# Side-chain replacements in a nanobody directed at an XRE-family regulator

The target is a Staphylococcaceae DNA-binding transcriptional regulator with an XRE-family helix-turn-helix domain.

Target sequence: MESFSNSKLKSNLSIILYHFRIEYNLTRKAMASILSISLNALTSIENGKSTPTLETLYKYALNFDTTISKIIERAENYE

Starting nanobody sequence: DVQLQASGGGSVQAGGSLRLSCVASQNIDSFTLLGWYRQVPGSQRERVALIIGGNIMYAGSVEGRFTISRDNAKNSIYLQMNNLKPEDSAVYYCRAVGDDPYWGQGTQVTVSS

Modelled complex:
Amino acid sequence: MESFSNSKLKSNLSIILYHFRIEYNLTRKAMASILSISLNALTSIENGKSTPTLETLYKYALNFDTTISKIIERAENYE
Amino acid sequence: DVQLQASGGGSVQAGGSLRLSCVASQNIDSFTLLGWYRQVPGSQRERVALIIGGNIMYAGSVEGRFTISRDNAKNSIYLQMNNLKPEDSAVYYCRAVGDDPYWGQGTQVTVSS
């Protein structure tokens, strides 16, 4: 797994979290409200411009049927 | 501001049933998340049963025992709780999220063994 990088992980997280929101038929505004984060923060995460904090990932786990470990596993194994 | 009034809590023996109700002060059609969370002292609120974007999701610990439903005409959501266990004891809060998030005041559920 020599070619997996931090920038690839960041990109994969953005893709995984984008599809997670779409699977629930949610707008970015609605998802940001559910997670109690700003719309700008969510947009930056889903566009791959910022890495979600552990606190942000925990908010996904608190509100949805997922865990921080499942999100990270999916991001590490994407493509 | 949206107000959410939860009711239906109480004390019940293990194996029993309770039905929680939550009435919103406005039409609930526009909320993208409606449902129930619960909290025991010293822990964060955890999801129990949610309706999100038309999909229903249950915590694994309650699946098959609890049923969430809604009645848009009465601006209400419900949680039917069957086969209750002592670990279900908590304060139950209803939640609605549209443009802004809202919480109800909570209703205590106590299940004795």
């Amino acid at each position: 797994m020599e070619s997996f990088s931090n920038s690839k992980l960041k990109s994969n997280l953005s893709i995984i979290l984008y599809h997670f929101r779409i699977e629930y038929n949610l707008t970015r505004k609605a998802m940001a409200s559910i997670l109690s984060i700003s719309l700008n923060a969510l947009t930056s995460i889903e566009n791959g411009k910022s890495t979600p904090t552990l606190e942000t990932l925990y908010k996904y786990a608190l509100n949805f049927d997922t865990t921080i470990s499942k999100i990270i596993e999916r991001a590490e194994n994407y493509e | 501001d949206v107000q959410l009034q939860a009711s239906g809590g109480g004390s019940v023996q293990a194996g029993g049933s309770l039905r929680l109700s939550c009435v919103a002060s406005q039409n609930i059609d526009s909320f993208t998340l409606l449902g129930w969370y619960r909290q025991v002292p010293g822990s964060q609120r955890e999801r129990v049963a949610l309706i999100i974007g038309g999909n229903i999701m249950y915590a694994g610990s309650v699946e098959g025992r609890f049923t969430i439903s809604r009645d848009n005409a009465k601006n209400s959501i419900y949680l039917q709780m069957n086969n209750l266990k002592p670990e279900d004891s908590a304060v139950y809060y209803c939640r609605a999220v549209g443009d802004d998030p809202y919480w109800g005041q909570g209703t205590q559920v106590t299940v004795s063994s």

All structures and binding outcomes described here come from computational prediction rather than measurement.

## Leucine in place of Ile52

The first variant puts leucine in place of Ile52 in the nanobody's CDR2 (each chain is numbered sequentially). The isoleucine rests against the target's Tyr24, Leu26 and Phe64. Against the reference, meaning the best design so far and here the starting one, leucine is predicted to give a poorer binder. The variant has no reliable pose. Since the two residues are isomers, this hydrophobic patch may be sensitive to where a side chain branches.

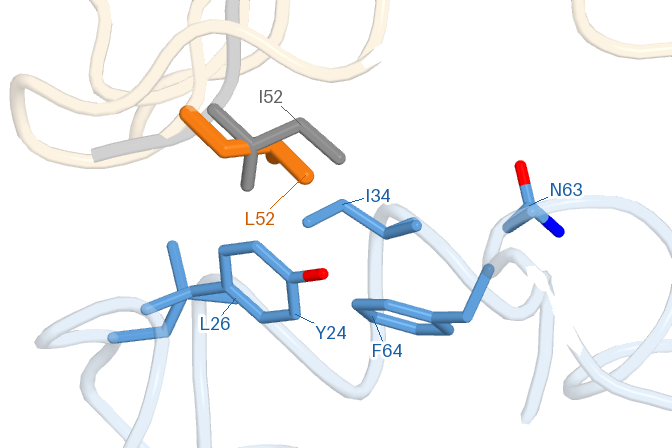
Leucine in place of Ile52 near the target's Tyr24, Leu26 and Phe64, with the old side chain gray, the new one orange and target residues blue. The close-ups each come from a single predicted structure, whose polar contacts are dashed; the description keeps to bonds found in a majority of the models.

## Tyrosine in place of Gly53 and alanine in place of Val97

Gly53 in CDR2 grazes the target's Tyr24 and Asn25, while Val97 in CDR3 lies against its Ser33 and Ile34. With tyrosine and alanine at these respective positions, the prediction is probably a worse binder. No dependable placement emerges. The ring may crowd the target, or alanine may give up useful packing, but the two effects cannot be separated.

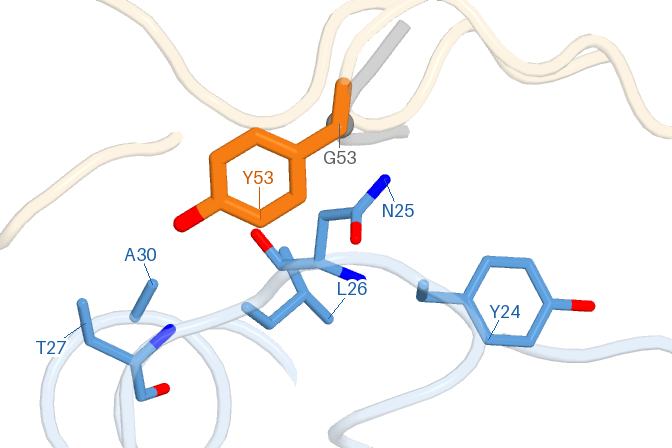
Tyrosine in place of Gly53, laid onto the reference pose near the target's Tyr24, Asn25 and Leu26.

## Histidine in place of Asn55

Asn55 in CDR2 makes only glancing contact with the target's Glu23 and Tyr24. The model indicates that histidine here leaves the interface about as strong as before. It hydrogen-bonds to the Glu23 backbone and leans on Tyr24, so added contacts need not bring a net gain. The starting design remains the reference.

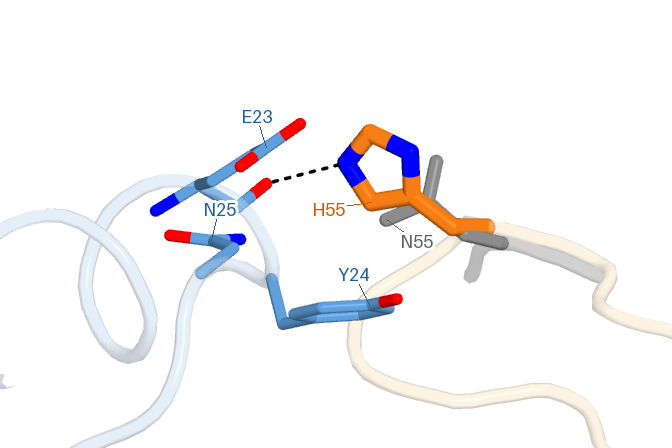
Histidine in place of Asn55 beside the target's Glu23, Tyr24 and Asn25.

## Proline in place of Arg95 and glutamate in place of Asp99

In CDR3, Arg95 hydrogen-bonds to the target's Asn63 and Ile34 backbone. Asp99 forms a salt bridge with the target's Lys29 and a backbone hydrogen bond to its Ser33. Relative to the reference, proline at 95 with glutamate at 99 is expected to bind less well. The pose is uncertain. Glutamate preserves the charge whereas proline cannot donate hydrogen bonds, making proline the likelier, though unproven, cause.

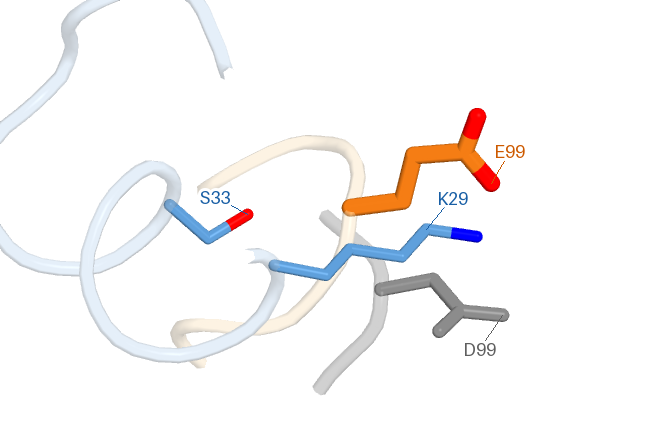
Glutamate in place of Asp99, laid onto the reference pose near the target's Lys29 and Ser33.

## Alanine in place of Leu33

Leu33 in CDR1 sits against Ile34 on a target helix. The computed verdict on alanine here is a probable loss of binding strength. The complex is not confidently placed, plausibly because a methyl group is too short to maintain this hydrophobic contact.

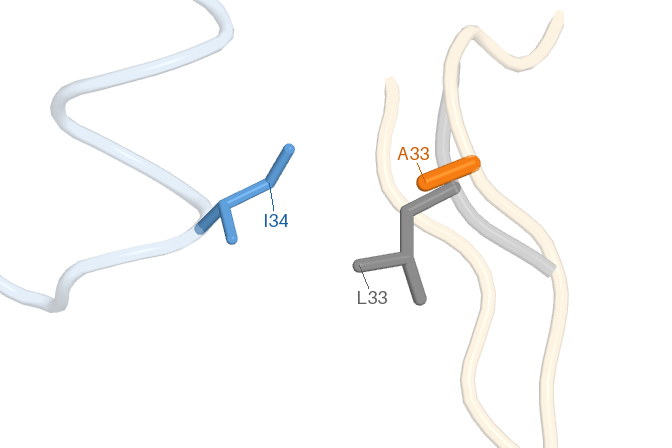
Alanine in place of Leu33 opposite the target's Ile34.

## Aspartate in place of Arg95

This variant changes only Arg95, which links the target's Ile34 backbone to its Asn63. According to the model, aspartate weakens the interface. No trustworthy pose results. A short, negative side chain presumably can neither span that distance nor donate a hydrogen bond to a backbone carbonyl.

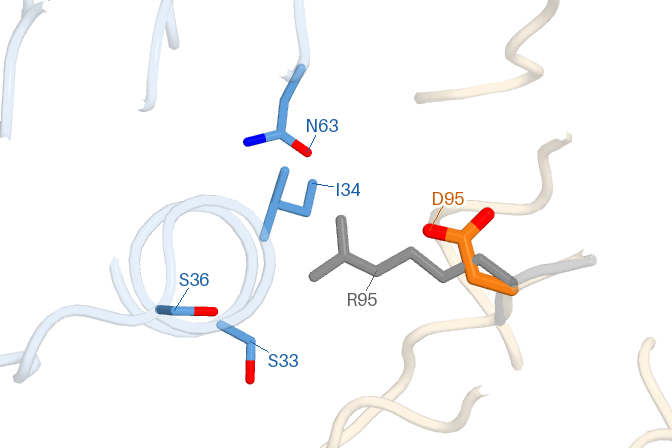
Aspartate in place of Arg95, laid onto the reference pose near the target's Ser33, Ile34 and Asn63.

## Isoleucine in place of Met57 and glutamine in place of Gly98

Met57 in CDR2 contacts the target's Tyr24, Phe64 and Asp65, and Gly98 in CDR3 brushes its Ser33. Against the reference, isoleucine at 57 with glutamine at 98 is predicted to give a better binder, and both are carried forward. Ile57 keeps the contacts with Tyr24 and Phe64, while Gln98 just reaches the target's Ala30. A less flexible hydrophobic residue may suit the aromatic rings, although neither replacement can be credited alone.

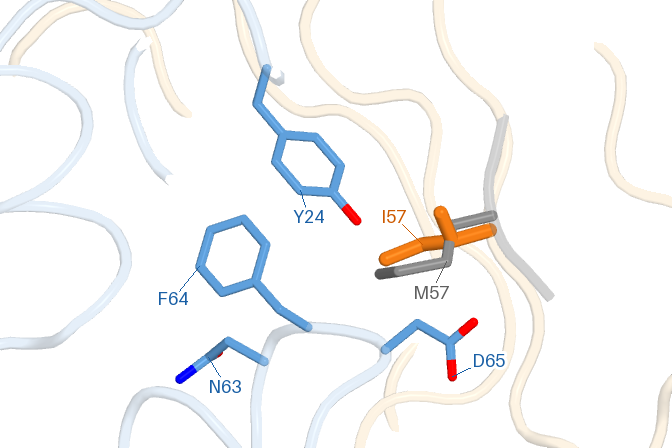
Isoleucine in place of Met57 near the target's Tyr24, Phe64 and Asp65.

## Arginine in place of Ile52

In the new reference, Ile52 still meets the target's Tyr24, Leu26 and Phe64. For arginine here, the prediction is probably a much worse binder. The model finds no convincing pose, consistent with the cost of forcing a long, charged side chain into a nonpolar site.

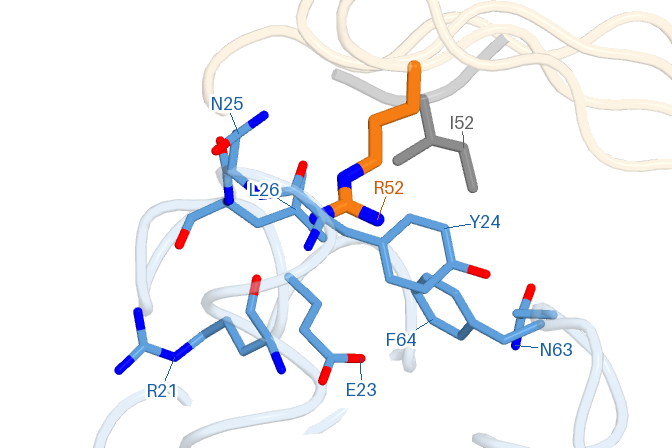
Arginine in place of Ile52, laid onto the reference pose near the target's Tyr24, Leu26 and Phe64.

## Leucine in place of Ile28 and methionine in place of Ile57

Ile28 in CDR1 has no persistent target contact, whereas Ile57 lies against the target's Tyr24 and Phe64. The model indicates that leucine at 28, with methionine restored at 57, weakens the interface. Leu28 likewise makes no lasting contact, and Met57 retains only Phe64. This fits a preference for isoleucine at 57, but an indirect effect of Leu28 on its loop remains possible.

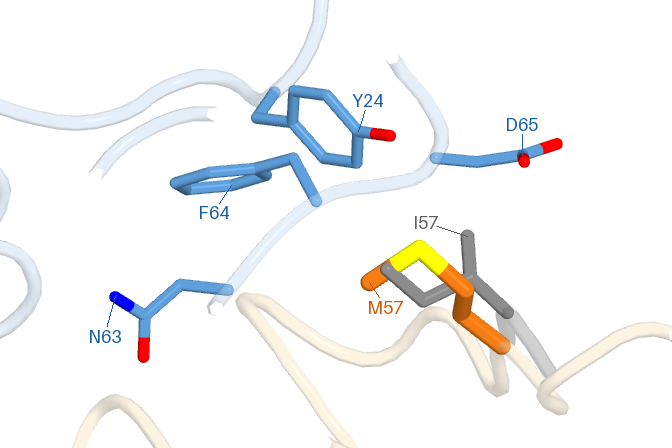
Methionine in place of Ile57 near the target's Tyr24 and Phe64.

## Arginine in place of Gly53

Gly53, which has no side chain, only skims the target's Tyr24 and Asn25. Compared with the reference, arginine here is expected to leave binding essentially unchanged, and it is not retained. It hydrogen-bonds to the Asn25 backbone. The position evidently has room for a side chain, though the cost of ordering such a flexible one may offset the bond.

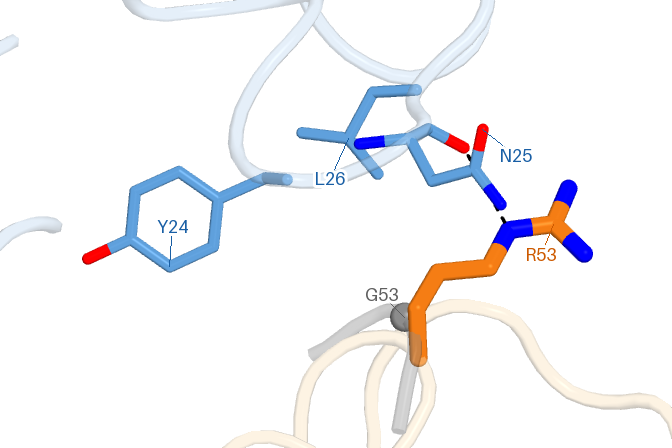
Arginine in place of Gly53 beside the target's Tyr24, Asn25 and Leu26.

## Phenylalanine in place of Ile52 and tyrosine in place of Arg95

Ile52 occupies the target's hydrophobic patch. Arg95 now hydrogen-bonds to the target's Asn63 and the backbone of Ser33 and Ile34, and also rests on Ile34. With phenylalanine at 52 and tyrosine at 95, the computed outcome is probably a far poorer binder. The pose is unresolved. Either ring could be responsible, one by overfilling the patch and the other by failing to reproduce arginine's hydrogen bonds.

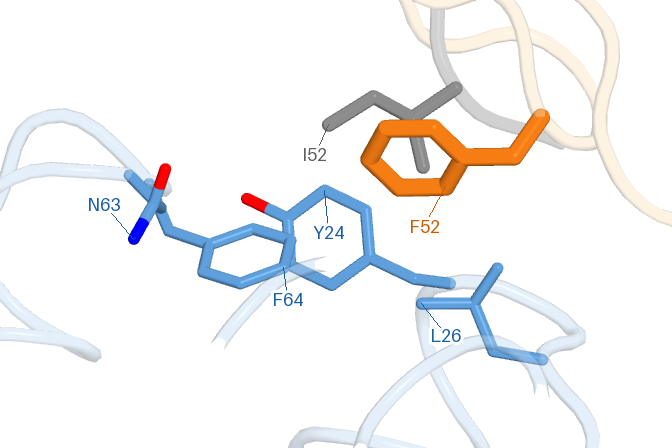
Phenylalanine in place of Ile52 near the target's Tyr24, Leu26 and Phe64.

## Valine in place of Ile52 and glutamine in place of Arg95

Here valine shortens the nanobody's contact with the target's Tyr24, Leu26 and Phe64, and glutamine replaces the arginine bonded to its Ser33, Ile34 and Asn63. The model says the pair greatly weakens the interface. No reliable arrangement is found. Valine stays hydrophobic and glutamine can still donate hydrogen bonds, so reach or charge may matter too, at one site or both.

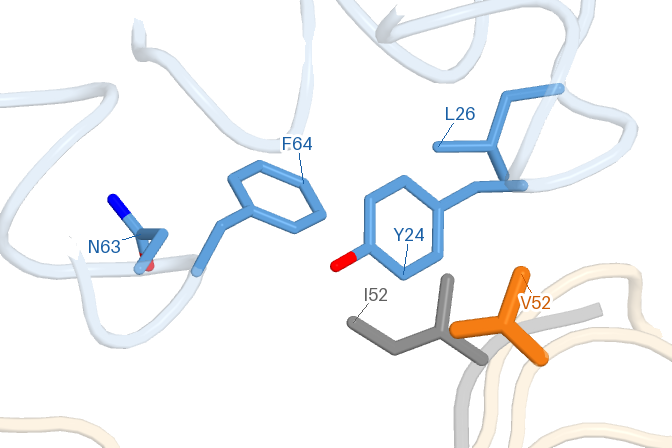
Valine in place of Ile52 near the target's Tyr24, Leu26 and Phe64.

## Tyrosine in place of Leu33

Tyrosine introduces a bulky ring where the nanobody's Leu33 meets the target's Ile34. Against the reference, it is predicted to give a much poorer binder. The variant cannot be placed with confidence. Taken with the alanine result, this suggests a space suited to a medium-sized aliphatic side chain.

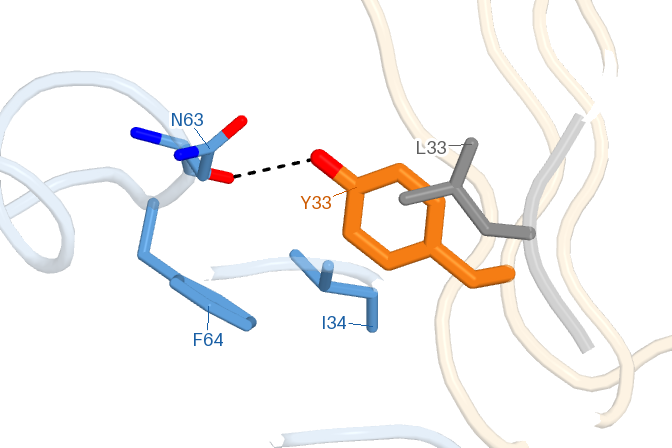
Tyrosine in place of Leu33 near the target's Ile34, Asn63 and Phe64.

## Arginine in place of Asn55 and glycine in place of Arg95

Asn55 lightly touches the target's Glu23 and Tyr24, while Arg95 ties its Ser33 and Ile34 to its Asn63. For arginine at 55 with glycine at 95, the prediction is probably a far worse binder. No credible pose remains. Removing the whole side chain at 95 is the likelier explanation, and it could mask any effect at 55.

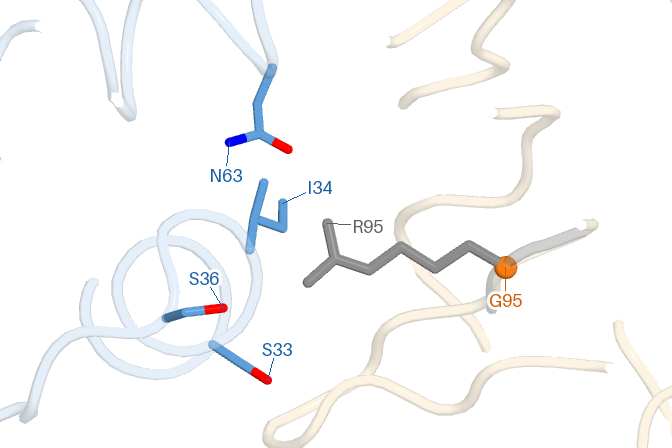
Glycine in place of Arg95, laid onto the reference pose near the target's Ser33, Ile34 and Asn63.

## Aspartate in place of Ile52 and phenylalanine in place of Val97

Both original residues make nonpolar contacts, Ile52 with the target's Tyr24, Leu26 and Phe64, and Val97 with its Ile34. In the model, aspartate at 52 with phenylalanine at 97 sharply weakens the interface. The binding geometry is uncertain. Burying a carboxylate would be costly, and the ring may also crowd Ile34, but their shares are unknown.

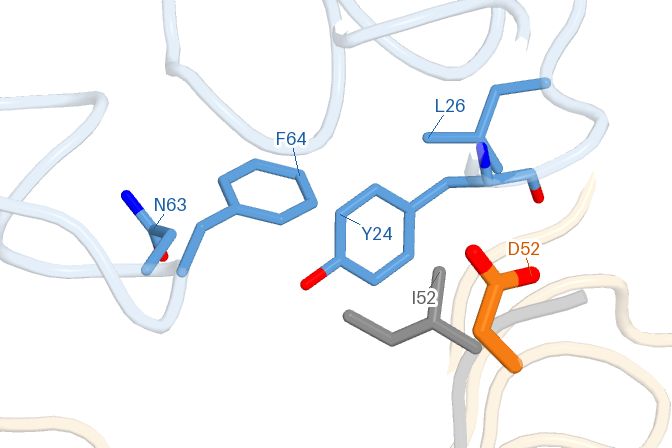
Aspartate in place of Ile52, laid onto the reference pose near the target's Tyr24, Leu26 and Phe64.

## Leucine in place of Ile52 alongside Ile57 and Gln98

Leucine again replaces the isoleucine facing the target's Tyr24, Leu26 and Phe64, now in the reference carrying Ile57 and Gln98. It is expected to leave a poorer binder than that reference. Leu52 reaches the same target residues, but the nanobody's Ile57 loses contact with Phe64. The altered branching may therefore disturb how the two nanobody residues share that ring.

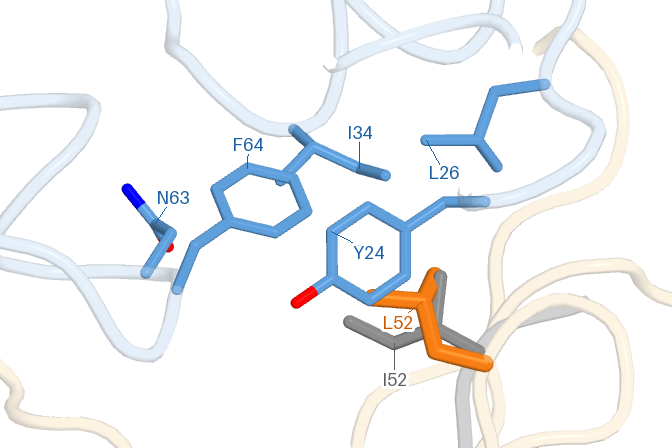
Leucine in place of Ile52, on the Ile57 and Gln98 background, near the target's Tyr24, Leu26 and Phe64.

## Arginine in place of Asn55

This time arginine alone replaces Asn55, which has only marginal contact with the target's Glu23 and Tyr24. The computed outcome is probably a better binder, and the variant becomes the reference. Arg55 hydrogen-bonds to the Glu23 backbone and lies along both residues, although the nanobody's Asp99 loses its salt bridge to the target's Lys29. Histidine made a similar bond without a predicted gain, so arginine's longer packing surface or its charge near Glu23 may be what helps.

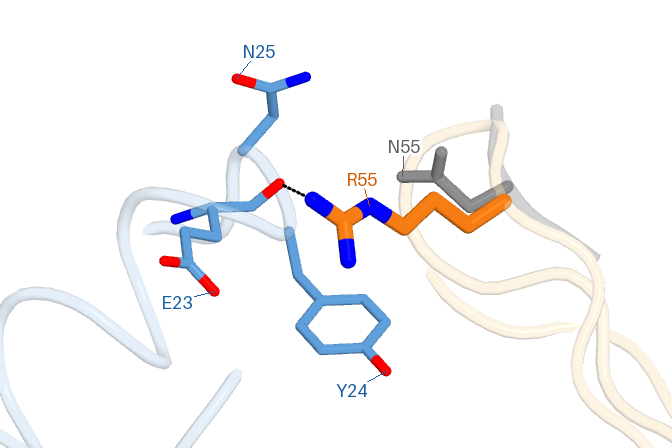
Arginine in place of Asn55 beside the target's Glu23, Tyr24 and Asn25.

## Asparagine in place of Gly53

With Arg55 retained, asparagine replaces Gly53 at the fringe of the target's Tyr24 and Asn25. The model indicates that this strengthens the interface, and the replacement is kept. Asn53 hydrogen-bonds to the backbone of both residues. Elsewhere, the nanobody's Arg47 gains hydrogen bonds to the backbone of the target's Ala61 and Leu62, while Ile57 loses a contact with the target's Asp65. A compact amide may fit here at less cost than arginine, though that was tried in a different reference.

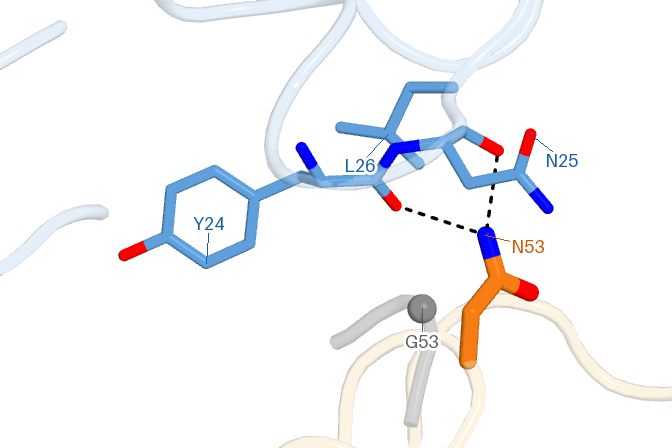
Asparagine in place of Gly53 beside the target's Tyr24, Asn25 and Leu26.

## The resulting design and what the target favors

The best design overall carries Asn53, Arg55, Ile57 and Gln98. It is predicted to bind far better than the starting nanobody, with moderate confidence in the modelled interface.

Final nanobody sequence: DVQLQASGGGSVQAGGSLRLSCVASQNIDSFTLLGWYRQVPGSQRERVALIINGRIIYAGSVEGRFTISRDNAKNSIYLQMNNLKPEDSAVYYCRAVQDDPYWGQGTQVTVSS

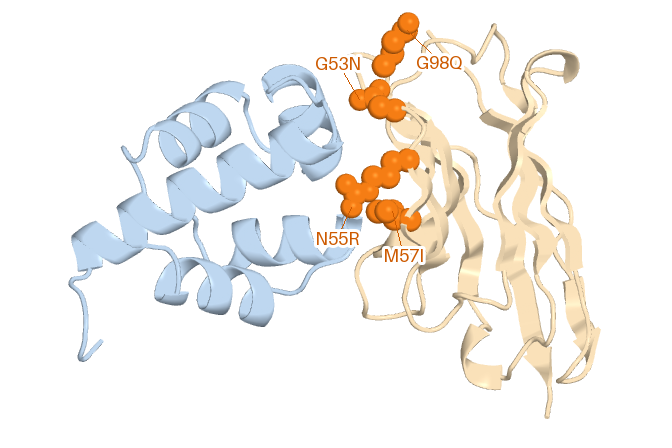
The final complex, with the target pale blue, the nanobody pale orange and side chains that differ from the start as orange spheres.

The predictions favor aliphatic side chains of particular shape on the target's nonpolar surfaces. Isoleucine at nanobody position 52 suits the target's Tyr24, Leu26 and Phe64, and even leucine is disfavored. Ile57 adds contact with Phe64, while Leu33 and Val97 cover the target's Ile34, though positions 57 and 97 were never varied alone.

Among polar contacts, the predictions favor Arg95, which links the target's Ser33, Ile34 and Asn63; every variant lacking it fares worse. The nanobody's framework residues Tyr37, Gln44 and Arg47 engage the target between Tyr58 and Asp65, including an Arg47 salt bridge to Asp65, but were not varied.

The clearest room for predicted improvement lies beside the target's Glu23 to Asn25. A small amide at nanobody position 53 bonds to the backbone there, and arginine at 55 rests on Tyr24, its bond to Glu23 being absent from the final model. The predictions argue against charge or altered branching at 52, a much smaller or bulkier residue at 33, and the loss of arginine at 95.